Client: The antibody Fv here covers a patch of PaaJ, a phenylacetate-CoA oxygenase subunit from Actinomycetes. The patch is mostly strand, edged by loops, and it mixes positive and negative side chains with polar ones and a few greasy spots. These are the two sequences, and the target's may be only one domain of the protein.

Target: MVNALYDVVAAVKDPELPVITIAELGVLRGVSTQDGHVTVTITPTYSGCPAMDAIKSDIERALAKVGHTDVEVVTKLSPAWSTDMISESGRAALAKSGIAPPSAHDPACPQCASSKVMQISRYASTPCQSLWKCHGCAEPFNAVKTI

Starting antibody: VH: EVQLQESGPSLVKPSQTLSLTCSVTGDSITHTEWSWIRKFPGNKLEYMGYIAINGGTYYHPSLKSRISITRDTSKNQHYLQLSSVTTEDTATYYCANNNLDYWGEGTLVTVSA VL: DIVLTQSPATLSVTPGDSVSLSCRASQSVDNYLHWYQQKSHESPRLLIKYASRSASGIPSRFSGSGSGTDFTLSINSVETEDFGMYFCQQDAVDPFTFGGGTKLEIK

Modelled complex:
């Protein structure tokens, strides 16, 4: 069923932020089927992002596990992905796991909600994240970078 | 298989709002993005805009002040409204999926006094 | 806006001929160039996606080539059902645009 295929693909996790699905991240643009051929449309988050190949492989694997091997994963460039495409449930999942969601301004601390934060490093454990310190609760935290 | 069908009035008077419905069967409209395209007399095609999975919309800049694309997920339908029409809006209107690989049959809308 | 210029505007051929249709973009669209066929009183039909990939169910006599700004749709041994309009379309840059079309007609 096409509804079942959508749910399978929508549950694929981002390899760099495994607490969030590609649907929640706004990377998934659609799943369609014609004559048994499945087309999955995704959008890159950053120019030259290596995670897209991993996402394509994970989508293909997930569909193969439910018996679908005639799968094409295509990339749509426009409109360009932005942090506005992250769903409310995605933002909540990031925050619950201690990762500040992306913001146009400095992030709020995911532990205590303080806005008194300072960037320690532009790069944290992954290139998609930066490292911050909360002056409210004195704890470090990661934040998803904005574009 | 997914099928799309446009419906609405075939004649609209100038200055009125053109309103069209795209009825989708065979899949949920929340699983992909849905586009509107029109074909003018003389075989000129124009991409009008789309509605995304999250309900967000994109509109061609030349239409942005007059166009609205909406949906009703309970009816599995999406809609085109184009306000303040003129005779230059006379065209065949199509709905299609995000990759434009399946289209409705199209509906001719004539704008005439 | 990216302008897609198709040439020739009209191409008159005999069934069995092989033909090439041109689409030129005013700036690079990488491989985000797609080809459609539209016969009288029908909706557009996707033939070639991403410059060179055949859409599902399309006869092998249709092929596409090119990247960047210059693209070609080739039809080897035109059949009578192939007559109609052919459009290129880009979705690399907003707003998405179509070419002006090439009419393929019987000689």
């Amino acid at each position: 069923m096409v509804n079942a295929l959508y749910d399978v693909v929508a549950a694929v996790k981002d390899p760099e932020l495994p607490v969030i699905t590609i649907a929640e991240l706004g990377v998934l643009r659609g799943v369609s089927t014609q004559d048994g051929h499945v087309t999955v449309t995704i959008t890159p988050t950053y120019s030259g992002c290596p995670a897209m190949d991993a996402i394509k492989s994970d989508i293909e694997r997930a569909l193969a596990k439910v018996g679908h091997t005639d799968v094409e994963v295509v990339t749509k460039l426009s409109p360009a992905w932005s942090t506005d495409m992250i769903s409310e449930s995605g933002r909540a999942a990031l925050a619950k796991s201690g990762i500040a969601p992306p913001s146009a301004h400095d992030p709020a601390c995911p532990q205590c909600a303080s806005s008194k934060v300072m960037q320690i490093s532009r790069y944290a454990s992954t290139p998609c994240q930066s490292l911050w310190k909360c002056h409210g609760c004195a704890e470090p935290f990661n934040a998803v970078k904005t574009i | 298989e997914v099928q799309l069908q446009e419906s609405g009035p075939s004649l609209v008077k100038p200055s009125q709002t053109l309103s069209l419905t795209c009825s989708v069967t065979g899949d949920s409209i929340t699983h992909t993005e849905w586009s509107w395209i029109r074909k003018f007399p003389g075989n000129k095609l124009e991409y009008m805009g789309y509605i995304a999975i999250n309900g967000g919309t994109y509109y061609h800049p030349s239409l942005k002040s007059r166009i609205s694309i909406t949906r009703d997920t309970s009816k599995n339908q999406h809609y085109l409204q184009l306000s303040s029409v003129t005779t230059e809006d006379t065209a065949t209107y199509y709905c299609a999926n995000n990759n434009l690989d399946y289209w409705g049959e199209g509906t001719l809308v004539t704008v005439s006094a | 806006d990216i302008v897609l210029t198709q040439s020739p505007a009209t191409l008159s051929v005999t069934p069995g001929d092989s033909v090439s249709l041109s689409c030129r973009a005013s700036q690079s669209v990488d491989n985000y160039l797609h080809w459609y066929q539209q016969k009288s009183h029908e909706s557009p039909r996707l033939l070639i996606k991403y410059a060179s990939r055949s859409a599902s169910g399309i006869p092998s006599r249709f092929s596409g080539s090119g990247s960047g700004t210059d693209f070609t749709l080739s039809i080897n041994s035109v059949e009578t059902e192939d007559f109609g309009m052919y459009f290129c379309q880009q979705d690399a840059v907003d707003p998405f645009t179509f070419g002006g079309g090439t009419k393929l007609e019987i000689k």

What does the antibody hold on to at the outset?

Consultant: Everything here, structures and outcomes alike, comes from a prediction model, and no experiment has tested any of it. Numbering runs sequentially along each chain, H: for heavy and L: for light. In the starting model, the heavy chain sits over the target's N-terminal loop and R29. H:H31 meets target N3 and Y6, and H:E33 forms a salt bridge with R29. The third heavy loop reaches target T41 and K76. The light chain covers the stretch from E72 to S78, with L:K49 and L:R53 paired to E72 and L:F96 lying against K76 and S78.

Client: Start with H:D27L + L:F96D. One puts a greasy residue near the N-terminal loop, and the other puts an acid near a lysine. What happens?

Consultant: Predicted binding is reduced, so the working design stays as it is. H:L27 still rests on target V2, as the aspartate did. L:D96 gives up the ring's packing but gains a salt bridge with target K76 and a hydrogen bond to S78. Elsewhere, L:Y32 loses its hydrogen bond to the backbone of target T75. On paper the new contacts look respectable, so they don't explain the result, and the pair can't be split.

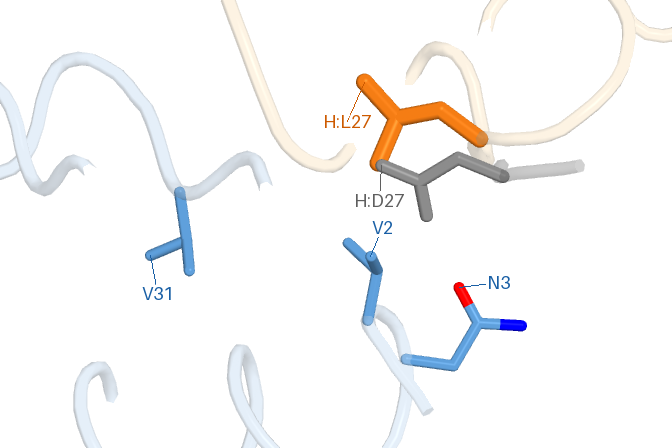
Close-up of H:D27L near target V2, N3 and V31, with the old side chain gray, the new one orange and the target blue. In every panel, a dashed line is a polar contact in that particular model; only those that persist from model to model count as bonds in the text.

Client: Next is H:H31D, alone, in the first heavy loop.

Consultant: This one is computed to be strongly unfavorable, and the histidine stays. H:H31 hydrogen-bonds to target N3, packs against N3 and Y6, and pairs backbone to backbone with V31. With aspartate, the model no longer finds a placement it trusts. A likely reason is that a small, charged side chain can't replace the aromatic ring beside Y6.

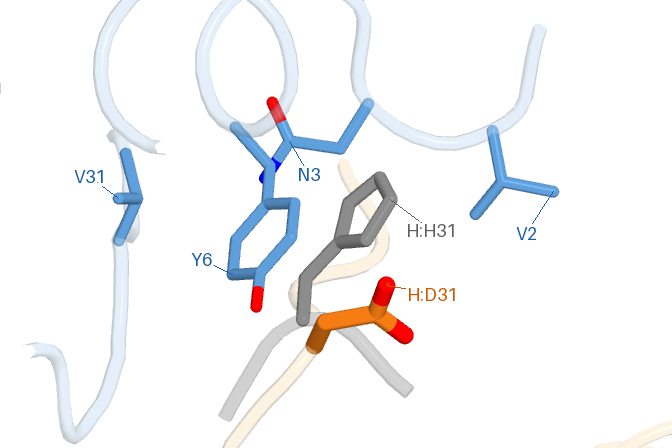
Close-up of H:H31D with target V2, N3, Y6 and V31.

Client: What about a greasy residue at the same position, in H:H31L + H:Y102S? The second swap trims a tyrosine that packs on target Q34.

Consultant: The modelled interaction gets much weaker, and neither swap is kept. Again the model can't place the altered residues with confidence, so there are no new contacts to read. Leucine has bulk but can't hydrogen-bond to N3 through its side chain, and serine has lost the ring that covered Q34. Either loss could matter, and this step doesn't separate them.

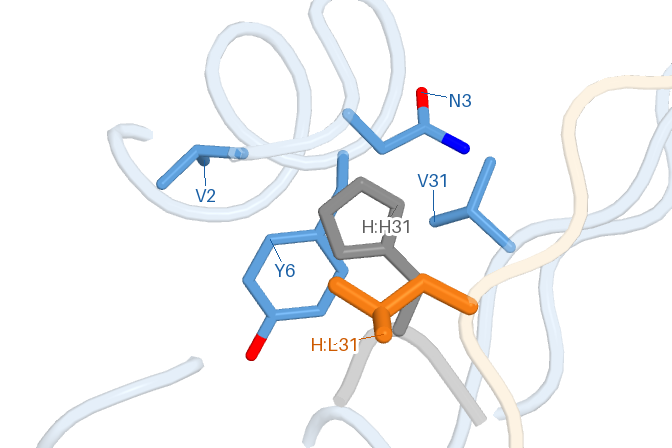
Close-up of H:H31L with target V2, N3, Y6 and V31.

Client: Then H:T30M, right next door. Does a longer, greasier side chain find something to hold?

Consultant: Predicted binding is essentially unchanged, so the threonine stays. H:T30 only grazes target Y6, and the methionine does the same. L:F96 loses its packing on target K76, with no visible cost overall. Position 30 probably sits too far out to matter much.

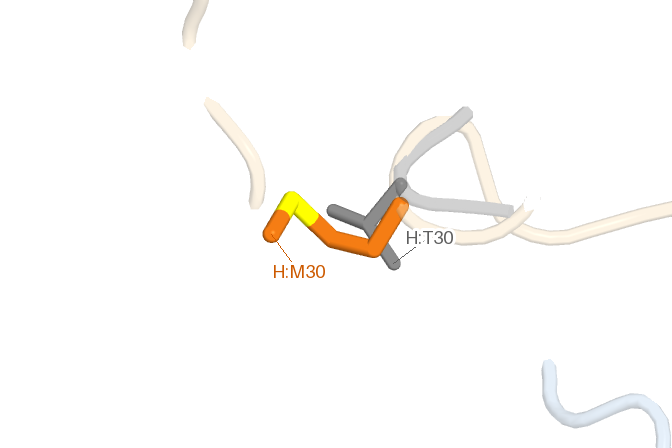
Close-up of H:T30M, with no target residue near enough to be drawn.

Client: H:N99Q keeps the amide and adds one carbon. Is that a small enough change for the third heavy loop?

Consultant: No, it is expected to hurt badly, and the asparagine remains. H:N99 hydrogen-bonds to target T41, while the model finds no reliable position for the glutamine. Since the chemical group is the same, the extra length is the probable culprit.

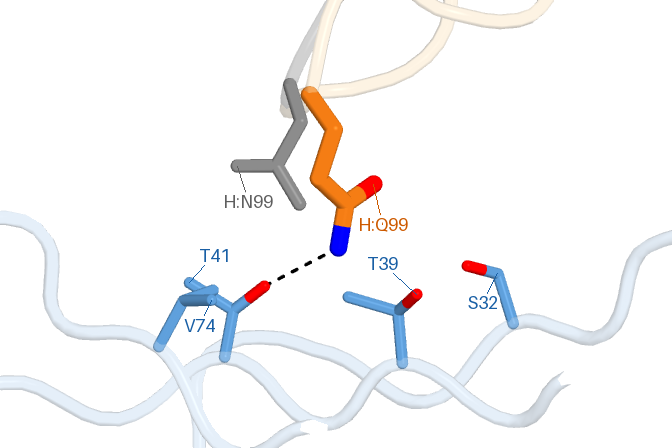
Close-up of H:N99Q with target S32, T39, T41 and V74.

Client: On the light chain, L:F96Y adds only a hydroxyl to the ring.

Consultant: Predicted binding is improved, and L:Y96 joins the working design. The phenylalanine packs on target K76 and S78. The tyrosine keeps the S78 packing and adds a side-chain hydrogen bond to the backbone of S78, though its packing on K76 drops out. L:D94 also gains a hydrogen bond to S78 through its own backbone. The hydroxyl plausibly helps by giving the ring a polar partner.

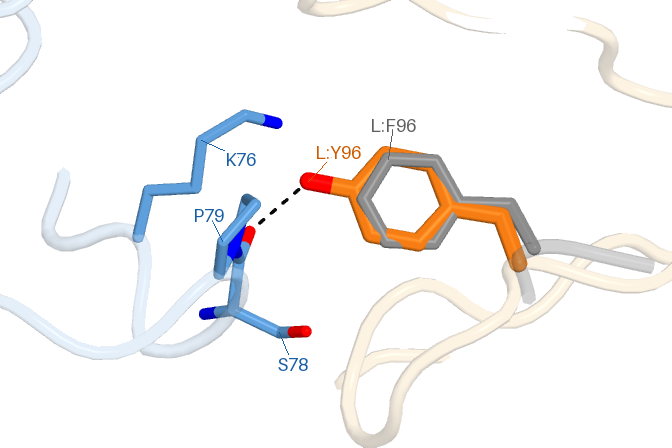
Close-up of L:F96Y with target K76, S78 and P79.

Client: With L:Y96 in place, consider H:T32I + H:E33I, two greasy residues facing target R29.

Consultant: The modelled interaction becomes far weaker, and both swaps are dropped. H:T32 only brushes target R29, G30 and V31, whereas H:E33 packs on R29 and forms a salt bridge with it. Neither isoleucine gets a confident placement. Losing the negative charge opposite an arginine is the likelier cause, but the two swaps came together, so that remains an inference.

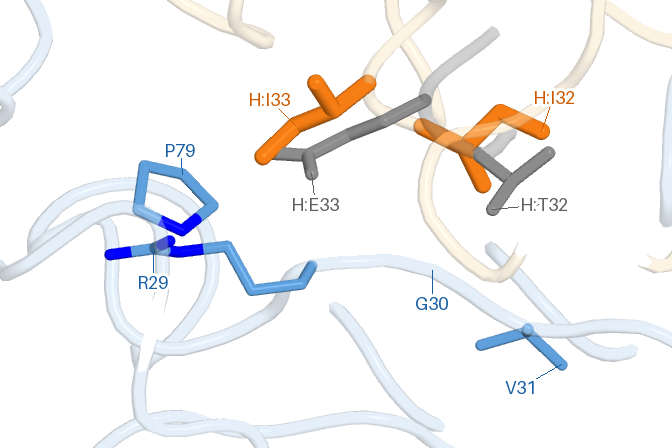
Close-up of H:T32I + H:E33I with target R29, G30, V31 and P79.

Client: H:N99T + L:Y32F returns to that asparagine and also removes a hydroxyl from the light chain.

Consultant: It is computed to be highly unfavorable, and the working design stands. In the current model, H:N99 hydrogen-bonds to both T41 and K76 of the target, while the threonine only grazes T41. L:F32 still packs on target L77 but loses its packing on T75 and the hydrogen bond to that residue's backbone. K76 also changes partners, from L:D91 to H:E33. Both swaps remove polar contacts, so the blame can't be assigned.

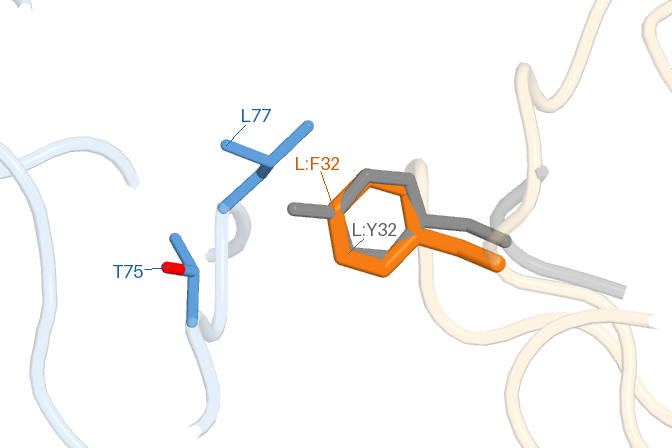
Close-up of L:Y32F with target T75 and L77.

Client: H:N99S tests the position by itself, with a shorter polar side chain.

Consultant: Predicted binding is reduced, though less drastically than with glutamine, so H:N99 stays. The serine makes no lasting contact with the target, and the hydrogen bonds to T41 and K76 disappear. H:Y102 also stops packing on target S32. Serine is polar but probably too short to reach what asparagine reaches.

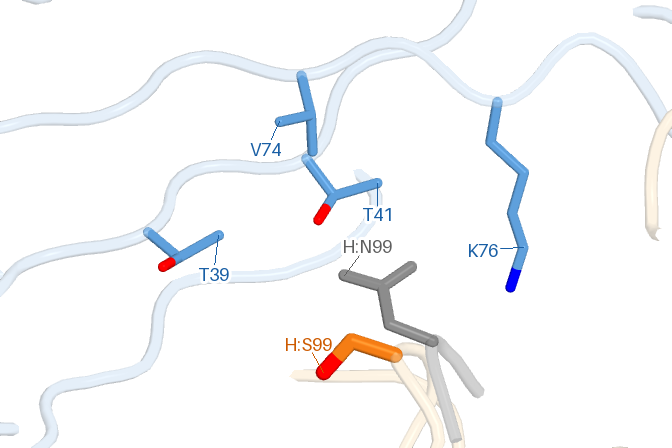
Close-up of H:N99S with target T39, T41, V74 and K76.

Client: One residue back, H:N98L trades a polar side chain for a greasy one among charged neighbors. How does that fare?

Consultant: It is expected to help, and H:L98 is carried forward. The asparagine's one listed contact is a hydrogen bond from its backbone to target K76, so its side chain contributes little that can be seen. The leucine gives up that bond but packs on target R29, T41 and K76, and L:Y96 now packs on K76 too. Arginine and lysine have long carbon chains, which probably give leucine something greasy to lie against.

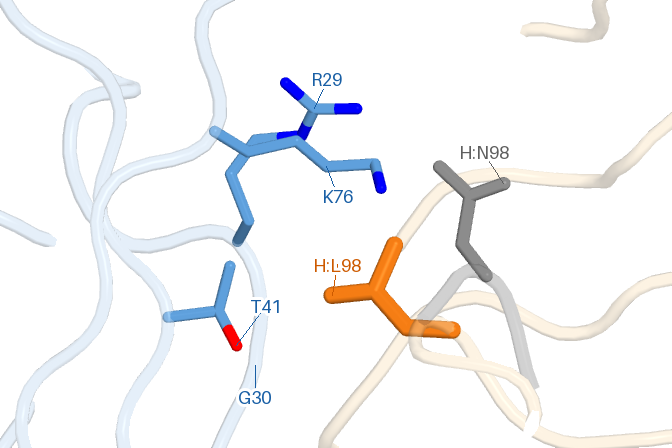
Close-up of H:N98L with target R29, G30, T41 and K76.

Client: Does leucine work next door as well? The step is H:N99L + L:V93E.

Consultant: The modelled interaction gets weaker, and neither swap is kept. H:L99 only skims target T39 and T41, and the hydrogen bond to T41 is gone. At L:93, valine and glutamate alike merely graze target S78. The likelier problem is the lost polar contact at H:99, though the glutamate can't be cleared.

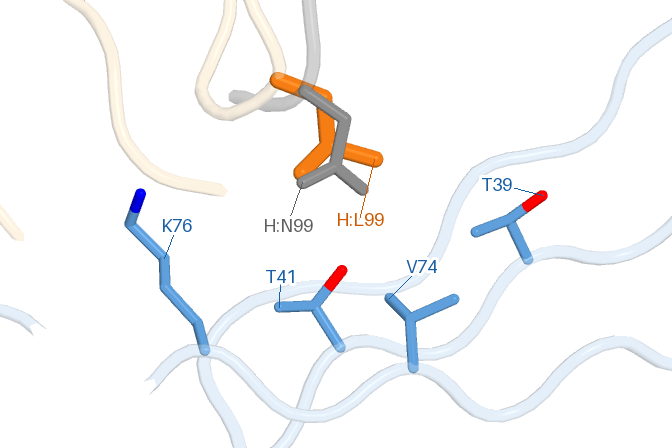
Close-up of H:N99L with target T39, T41, V74 and K76.

Client: L:R53H + L:D91S alters two charged light-chain residues at once.

Consultant: This is computed to be unfavorable, so both original residues remain. L:R53 pairs with target E72 and L:D91 with target K76, and neither replacement makes a steady contact. L:Y96 shifts as well, trading its packing on K76 and its bond to the backbone of S78 for a hydrogen bond to K76. Two lost salt bridges fit the decline, but their shares are unknown.

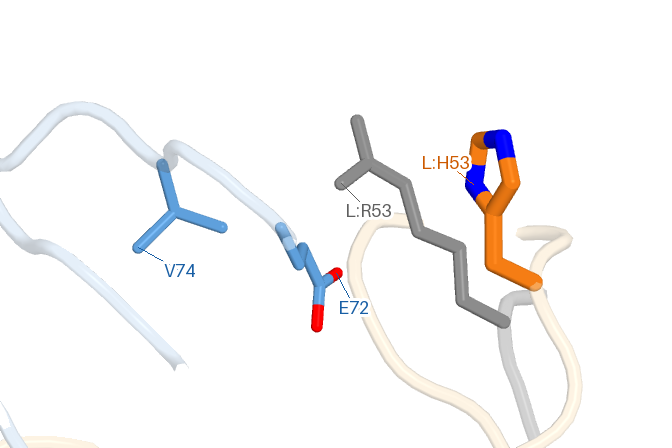
Close-up of L:R53H with target E72 and V74.

Client: L:Y96F takes the hydroxyl away again, now with H:L98 present. Does it still matter?

Consultant: It seems to, since predicted binding is reduced and the tyrosine stays. The phenylalanine packs on target S78 but loses both the hydrogen bond to that residue's backbone and the packing on K76. L:D94 picks up packing on target P79, evidently without making up the difference. The hydroxyl is the only thing removed, so it appears to be worth having in this setting too.

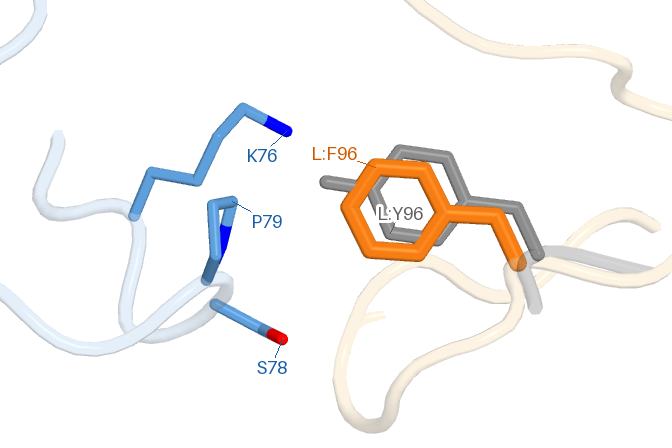
Close-up of L:Y96F with target K76, S78 and P79.

Client: H:A52L + L:A92L enlarges two small residues, one on each chain.

Consultant: Predicted binding is improved, and both leucines enter the working design. H:A52 has no steady target contact, while H:L52 packs on target P79. L:A92 only grazes S78, while L:L92 packs on target L77. H:N54 gains a hydrogen bond to the backbone of target D84, and H:Y102 gains one to the backbone of T33. Added greasy surface against proline and leucine is a sensible explanation, but the two swaps share the credit.

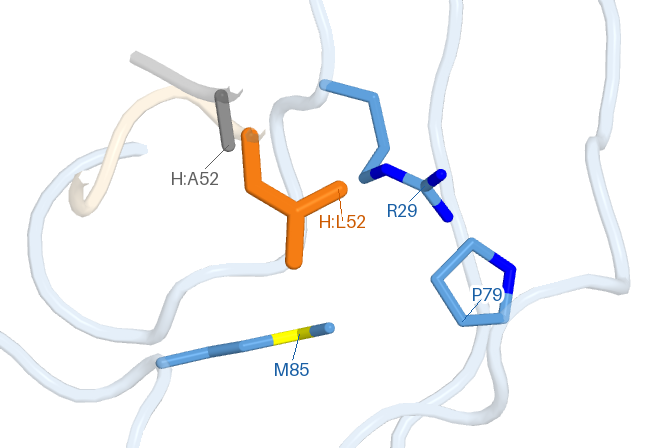
Close-up of H:A52L with target R29, P79 and M85.

Client: And H:N97Q + L:Y96T, which lengthens one side chain and removes an aromatic ring?

Consultant: The pair is expected to hurt, and the working design is unchanged. H:Q97 grazes target S32 just as the asparagine did. L:T96 has no steady contact, so the packing on K76 and S78 and the hydrogen bond to the backbone of S78 all go. H:Y50 gains a hydrogen bond to the backbone of S78, which doesn't rescue the result. The missing ring is the more visible loss, though the step doesn't isolate it.

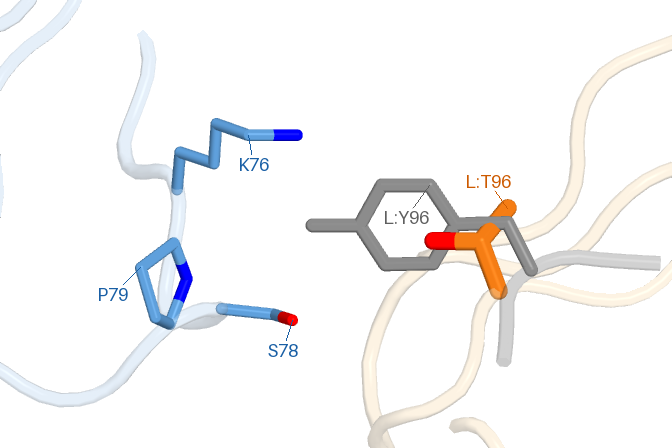
Close-up of L:Y96T with target K76, S78 and P79.

Client: Which design stands as the overall best, then?

Consultant: The one carrying L:F96Y + H:N98L + H:A52L + L:A92L. Its predicted binding is far better than the starting antibody's, although the model is only moderately confident in the interface.

Final antibody: VH: EVQLQESGPSLVKPSQTLSLTCSVTGDSITHTEWSWIRKFPGNKLEYMGYILINGGTYYHPSLKSRISITRDTSKNQHYLQLSSVTTEDTATYYCANLNLDYWGEGTLVTVSA VL: DIVLTQSPATLSVTPGDSVSLSCRASQSVDNYLHWYQQKSHESPRLLIKYASRSASGIPSRFSGSGSGTDFTLSINSVETEDFGMYFCQQDLVDPYTFGGGTKLEIK

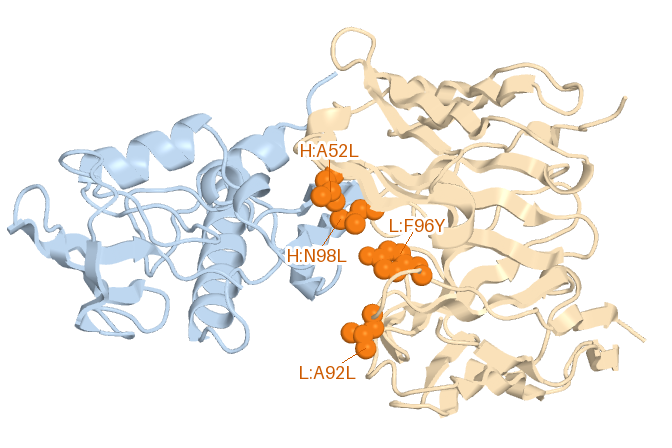
The whole final complex, target pale blue and binder pale orange, with the side chains that differ from the start as orange spheres.

Client: What does this target want from a binder?

Consultant: The predictions favor matching each part of the patch with its own chemistry. Near the N-terminal loop, H:31 favors histidine, which packs on N3 and Y6. Aspartate fails there alone, and leucine fails alongside another swap. At H:99 the predictions favor asparagine, whose amide reaches T41. Glutamine and serine each do worse alone, and threonine and leucine do worse in pairs, so avoid changing either its length or its polarity.

L:96 wants a tyrosine, for its ring and its hydroxyl together. Phenylalanine is weaker in both direct comparisons, while aspartate and threonine lose ground in paired steps. H:98 favors leucine, lying across R29, T41 and K76. Leucines at H:52 and L:92, against P79 and L77, look helpful as a pair, with their separate worth unknown.

Charges should stay matched: an acid at H:33 for R29, a base at L:53 for E72 and an acid at L:91 for K76. The support is less direct here, because each was removed only together with another residue. H:30 appears to matter little. The main thing to avoid is treating the patch as uniformly greasy or uniformly polar, since leucine is predicted to help at H:98 but not in the step that places it at H:99.